Student: Which surface of the Flavobacteriaceae plasmid stabilization protein does this nanobody cover?

The target: MVREIIWTNNAEADLNFCFSEFLEHCESLDVTKRIFIEIYNSVSILATNAEIYKLDLLKKNNKGNIRFFEKHSYRISYLIDTKFVYILRIRPSRKEPLEF

The starting binder: QVQLQESGGGLVQAGGSLRLSCTTSGRIFSEYDLSWFRQAPGEEREFVGAILLIGNYPYYADSVKGRFTISRDNAKNTFYLQMNSLKTEDTAVYYCAAAGQDESVDPVSAMAYWGQGTQVTVSS

Computed backbone of the complex, before any changes:
Amino acid sequence: MVREIIWTNNAEADLNFCFSEFLEHCESLDVTKRIFIEIYNSVSILATNAEIYKLDLLKKNNKGNIRFFEKHSYRISYLIDTKFVYILRIRPSRKEPLEF
Amino acid sequence: QVQLQESGGGLVQAGGSLRLSCTTSGRIFSEYDLSWFRQAPGEEREFVGAILLIGNYPYYADSVKGRFTISRDNAKNTFYLQMNSLKTEDTAVYYCAAAGQDESVDPVSAMAYWGQGTQVTVSS
Repeated sequence: MVREIIWTNNAEADLNFCFSEFLEHCESLDVTKRIFIEIYNSVSILATNAEIYKLDLLKKNNKGNIRFFEKHSYRISYLIDTKFVYILRIRPSRKEPLEF
Repeated sequence: QVQLQESGGGLVQAGGSLRLSCTTSGRIFSEYDLSWFRQAPGEEREFVGAILLIGNYPYYADSVKGRFTISRDNAKNTFYLQMNSLKTEDTAVYYCAAAGQDESVDPVSAMAYWGQGTQVTVSS
């Protein structure tokens, strides 16, 4: 089964915020660009392999369809639907999980 | 056909402001980093500023930093250059351009698509 990847507004805003925050610490635009392109592209495998990662037990009303993985010390959570995978949130791994 | 189209150029007094627009196809707008370049008569084309897709992050050449601002309107597939505190040395043809993720050492050579240019003239 192949699903379409949908970036939610919250996930896009999270990515932009994390980019700016990382750039402030890293102080290299080239390094920051490469890392965040890799994070952005890391979701592509979910179109065909959405169930390979851990169940996110910290999310409200998780009926086995909300999962997460980590890339470059960022936690990416996503929702599995019949035709779609929705990218929900992105945050540094060291911060507390978000409630939905 | 034309994939990038600039508009908004013209004549303006020194110290004044001007907004340039670049309208693109939806594919170019969503898949490419977008840049502004300029070229004065007899000079090489020079980088003015860009906005990265990743992070939605604008950045600028030192000569315009603090005076020029780049922004996007996703609903219109349009990307802007707001030019404030204009100087006579800003007189040039301004081009919008699009580059993929594989940048070369030379910024001009890295651009896959160019607009036709719009003239900006700053009088003293």

Tutor: A helical, largely hydrophobic patch. With each chain numbered sequentially, the binder's CDR2 loop lays Leu52, Ile54, Tyr57 and Tyr59 across target Phe19, Leu23, Leu29, Lys33, Phe36 and Ile37, while Asp33 in CDR1 forms a salt bridge with that lysine. All structures and binding effects here are computed predictions, not measurements.

Student: How does Gly55Ala fare against the starting design?

Tutor: It is predicted to fare better and becomes the incumbent, the base for further edits. Glycine only grazes target Asn16 and Phe19. Alanine rests against target Leu15 and Phe19 and makes a backbone hydrogen bond to Asn16. Its methyl probably fills a small gap.

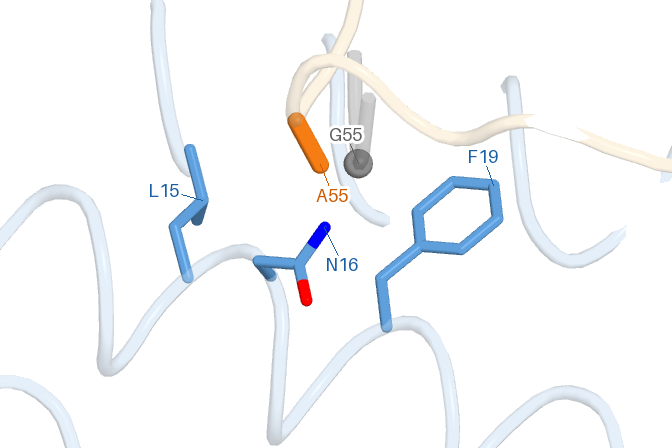
Gly55Ala, with the old residue gray, the new one orange, and target Leu15, Asn16 and Phe19 blue. In every panel, a dashed line is a polar contact in that particular model; the text follows the consensus of the predictions, so the two can differ.

Student: Does Leu52Val enhance binding?

Tutor: Yes, in the prediction, so it is kept. Both side chains touch target Phe19 and Lys33, so the benefit may lie elsewhere: binder Ser30 and Asn56 gain hydrogen bonds to target Tyr40 and Asn16 respectively, though binder Ile54 and Ala55 lose some packing.

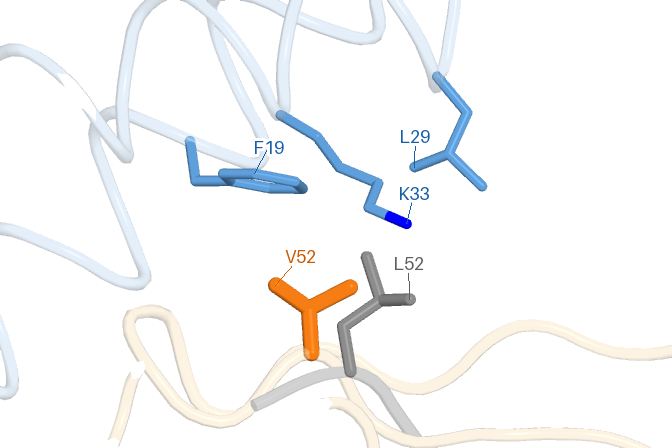
Leu52Val beside target Phe19, Leu29 and Lys33.

Student: Would Ala55Ser disrupt binding?

Tutor: Yes, predicted binding suffers badly. No reliable pose emerges, so I can only infer that a hydroxyl is unwelcome where alanine's methyl meets target Phe19.

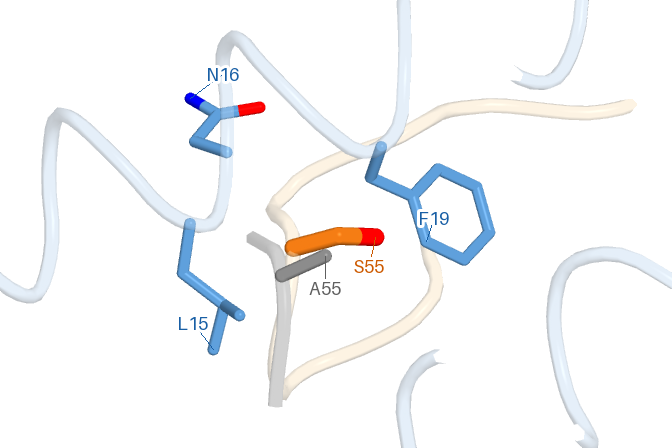
Ala55Ser with target Leu15, Asn16 and Phe19.

Student: How does Tyr57Phe + Asp102Glu compare with the incumbent?

Tutor: It is predicted to fare far worse. Binder Tyr57 lies against target Phe19, Ser20 and Leu23, while Asp102 in CDR3 has no lasting contact. The candidate cannot be placed confidently, and this pair alone cannot tell us which edit is responsible.

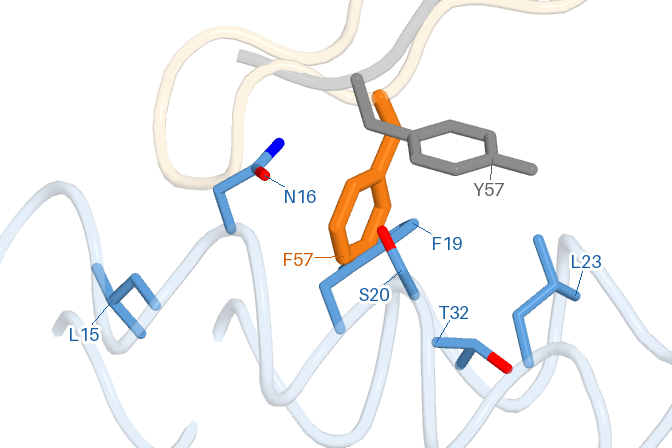
Tyr57Phe overlaid on the earlier pose, near target Phe19, Ser20 and Leu23.

Student: Does Pro107Lys improve binding?

Tutor: Yes, modelled binding improves, and the edit carries forward. Neither residue at this CDR3 position steadily touches the target, so direct contacts don't explain it. Elsewhere, binder Val52 trades target Phe19 for Leu29, binder Ile54 and Ala55 regain target Phe19 and Leu15 respectively, and binder Ser30 leaves target Tyr40.

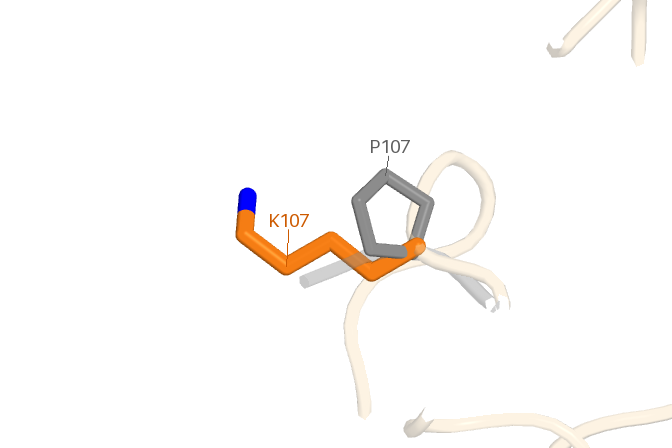
Pro107Lys, with the old binder laid onto the new pose and no target residue close enough to draw.

Student: Would Tyr59Leu + Ser104His disrupt binding?

Tutor: Yes, predicted binding weakens. Binder Tyr59 spans target Leu23 and Leu29, whereas leucine reaches only Leu29. Histidine preserves serine's hydrogen bond to target Asp30. The lost packing is a plausible cause, but the edits aren't separated.

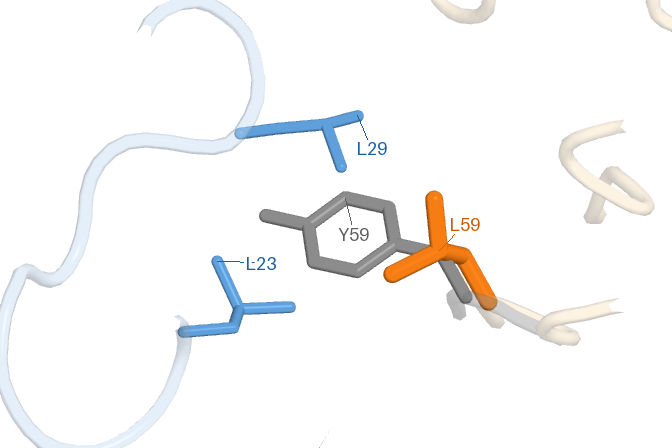
Tyr59Leu beside target Leu23 and Leu29.

Student: How does Ser104Ile fare?

Tutor: Worse, by the prediction. Isoleucine still touches target Asp30 but loses serine's hydrogen bond. A carboxylate is probably better served by a hydroxyl than by a hydrocarbon.

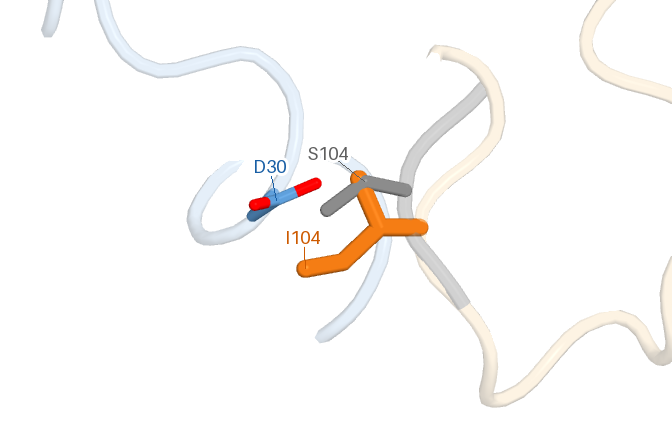
Ser104Ile next to target Asp30.

Student: Does Ile54Glu + Val105Glu enhance binding?

Tutor: No, expected binding falls sharply, with no dependable pose. Binder Ile54 sits among target Phe19, Lys33, Phe36, Ile37 and Tyr40, while binder Val105 just brushes target Leu29 and Lys33. Burying a charge at 54 is likely costly, though either edit could contribute.

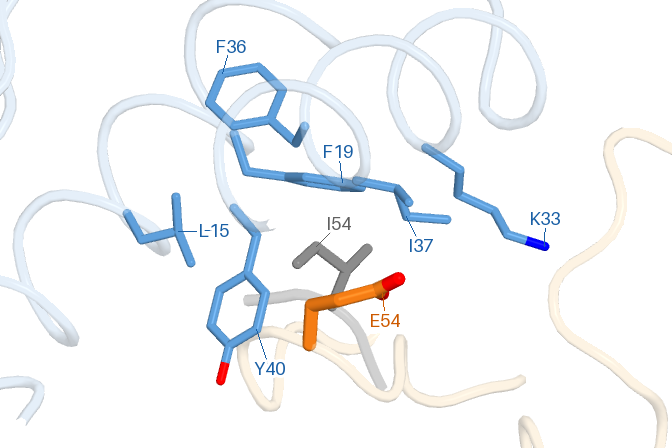
Ile54Glu overlaid on the earlier pose, among target Phe19, Lys33, Phe36, Ile37 and Tyr40.

Student: Would Ile54Val + Asn56Asp disrupt binding?

Tutor: No, it enhances predicted binding, and this candidate becomes the incumbent. Valine keeps target Phe36, Ile37 and Tyr40 but gives up Phe19 and Lys33. Aspartate makes a backbone hydrogen bond to target Asn16, which asparagine by now scarcely reaches. Binder Val52 recovers target Phe19, and binder Ala55 loses target Leu15. The loop may sit more comfortably, but neither edit can take sole credit.

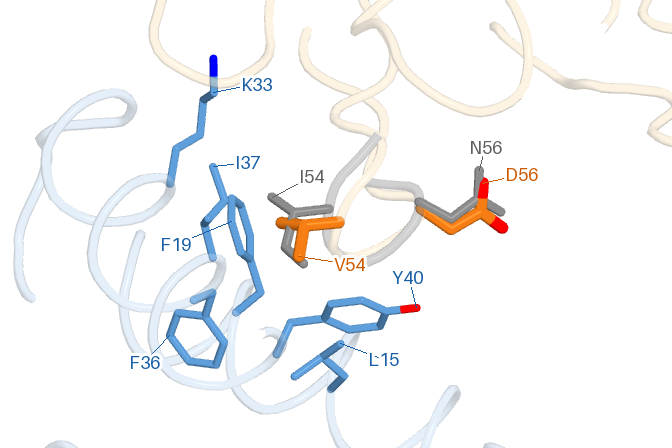
Ile54Val + Asn56Asp with target Phe19, Lys33, Phe36, Ile37 and Tyr40.

Student: How does going back with Val52Leu fare?

Tutor: About equally in the prediction, so valine stays. Leucine keeps target Phe19 and Lys33 but drops Leu29, and nearby gains and losses seem to cancel: binder Val54, for example, swaps target Tyr40 for Phe19. Valine's earlier advantage apparently depends on its surroundings.

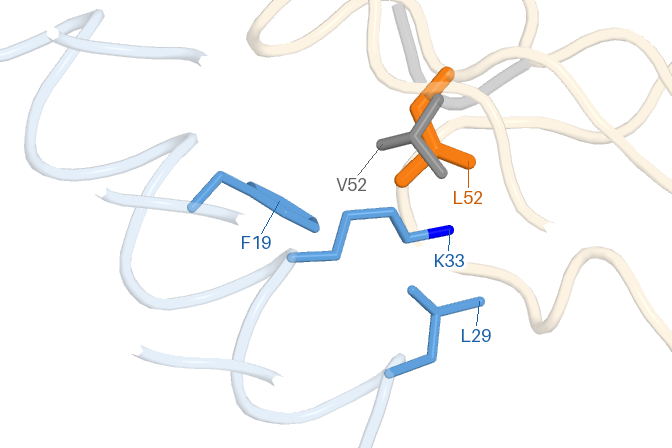
Val52Leu near target Phe19, Leu29 and Lys33.

Student: Does Gly100Glu strengthen binding?

Tutor: No, computed binding is essentially unaltered, and the edit is not kept. Glycine hardly reaches target Lys33, and glutamate finds no steady partner. An opposite charge nearby doesn't guarantee a salt bridge.

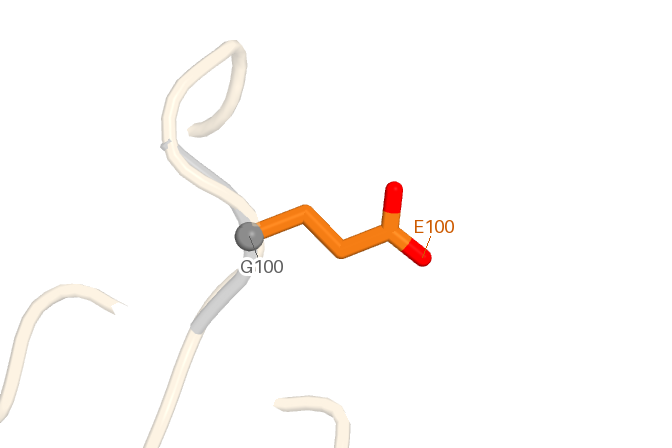
Gly100Glu, with no target residue near enough to draw.

Student: Would Val52Phe disrupt binding?

Tutor: No, predicted binding looks undisturbed, and the incumbent stands. Like valine, the ring meets target Phe19, Leu29 and Lys33. Binder Val54 and Ala55 gain packing, binder Tyr57 loses target Leu23, and a backbone hydrogen bond to target Lys33 passes from binder Gln101 to Gly100. This position seems to accept hydrophobic residues of several sizes.

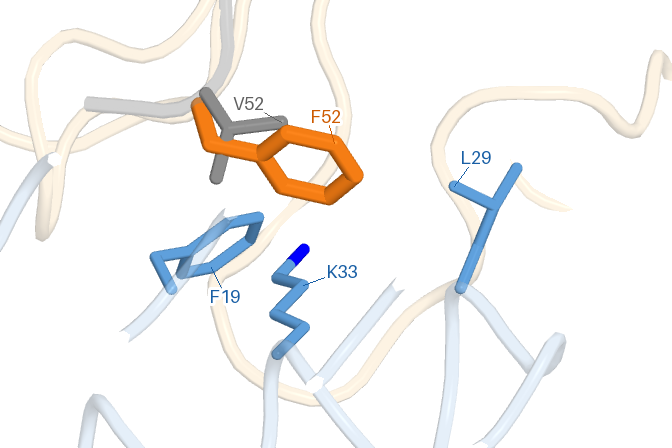
Val52Phe against target Phe19, Leu29 and Lys33.

Student: How does Ala55Leu compare?

Tutor: It is predicted to fare far worse. Leucine touches target Leu15 and Phe19, but binder positions 55 and 56 both lose their backbone hydrogen bonds to target Asn16, and binder Val52 and Val54 lose some packing. New contacts, including a salt bridge from binder Lys107 to target Asp30, don't compensate. The extra bulk probably displaces the loop.

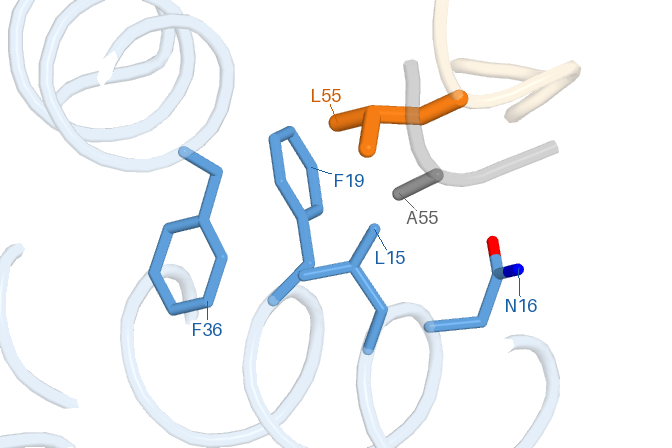
Ala55Leu among target Leu15, Asn16, Phe19 and Phe36.

Student: Does Val54Trp enhance binding?

Tutor: No, it greatly reduces predicted binding and leaves no trustworthy pose. Tryptophan is presumably too large for the space valine occupies against target Phe36, Ile37 and Tyr40.

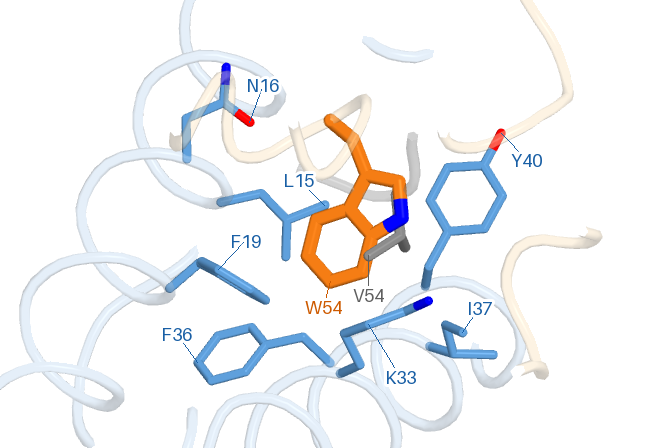
Val54Trp with target Phe19, Lys33, Phe36, Ile37 and Tyr40.

Student: Would Tyr59Lys + Ser104Asp disrupt binding?

Tutor: Yes, severely in the prediction, and the pose is uncertain. Lysine puts a charge where tyrosine covers target Leu23 and Leu29, while aspartate may repel target Asp30, serine's hydrogen-bond partner. Either or both could be responsible.

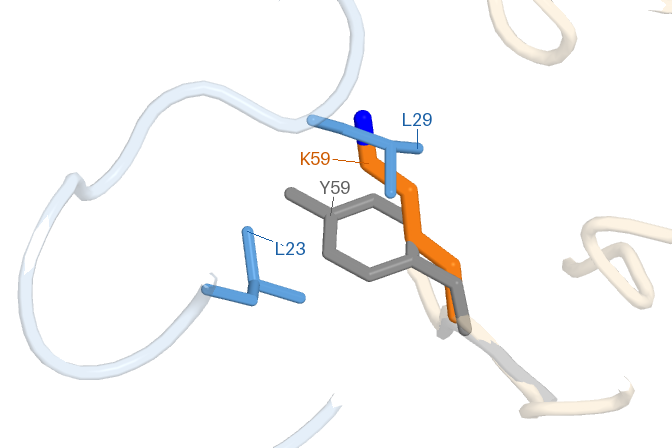
Tyr59Lys overlaid on the earlier pose, beside target Leu23 and Leu29.

Student: How does Tyr57Phe fare alone?

Tutor: About equally, as modelled, so tyrosine stays. Both rings contact target Phe19, Ser20 and Leu23, suggesting the hydroxyl is dispensable. The large loss with Tyr57Phe + Asp102Glu therefore points toward Asp102Glu or the combination, although the incumbent has since changed.

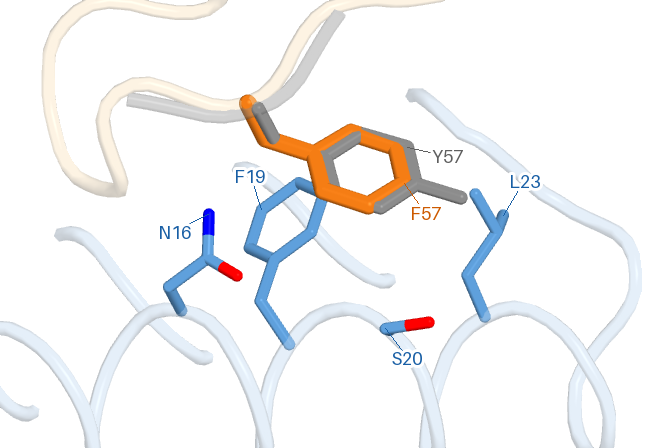
Tyr57Phe alongside target Asn16, Phe19, Ser20 and Leu23.

Student: Which candidate is best overall?

Tutor: The one carrying Leu52Val + Ile54Val + Gly55Ala + Asn56Asp + Pro107Lys. It is predicted to bind far better than the start, with a confidently modelled interface.

Its sequence: QVQLQESGGGLVQAGGSLRLSCTTSGRIFSEYDLSWFRQAPGEEREFVGAIVLVADYPYYADSVKGRFTISRDNAKNTFYLQMNSLKTEDTAVYYCAAAGQDESVDKVSAMAYWGQGTQVTVSS

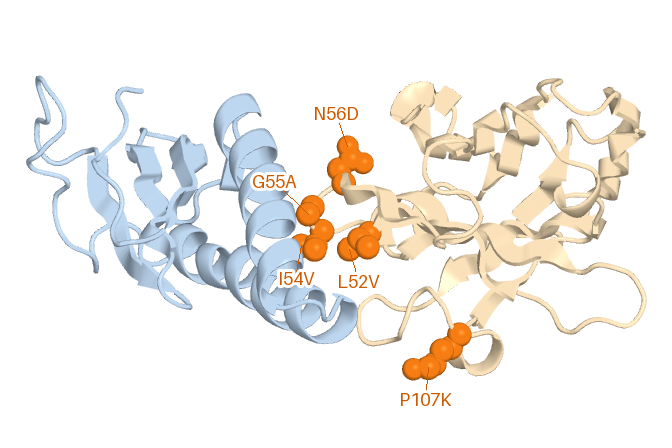
The final complex, with the target pale blue, the binder pale orange and side chains that differ from the start as orange spheres.

Student: What does this target want from a binder?

Tutor: The predictions favor a closely fitted, mostly hydrophobic CDR2. On the binder, that means valine, leucine or phenylalanine at 52, a modest branched side chain at 54, alanine at 55, an aromatic ring at 57 and probably tyrosine at 59.

Polar contacts complete the interface. The binder makes backbone hydrogen bonds from Ala55 and Asp56 to target Asn16, and from Gln101 and Glu103 to target Lys33, which also pairs with binder Asp33. Binder position 104 seems to need a hydrogen-bond donor such as serine for target Asp30. Lysine is favored over proline at 107, without a steady contact to explain why.

The predictions argue against serine or leucine at 55, tryptophan at 54 and isoleucine at 104. Less certainly, because the evidence comes from paired edits, they also discourage charges at 54 or 59 and an acid facing target Asp30.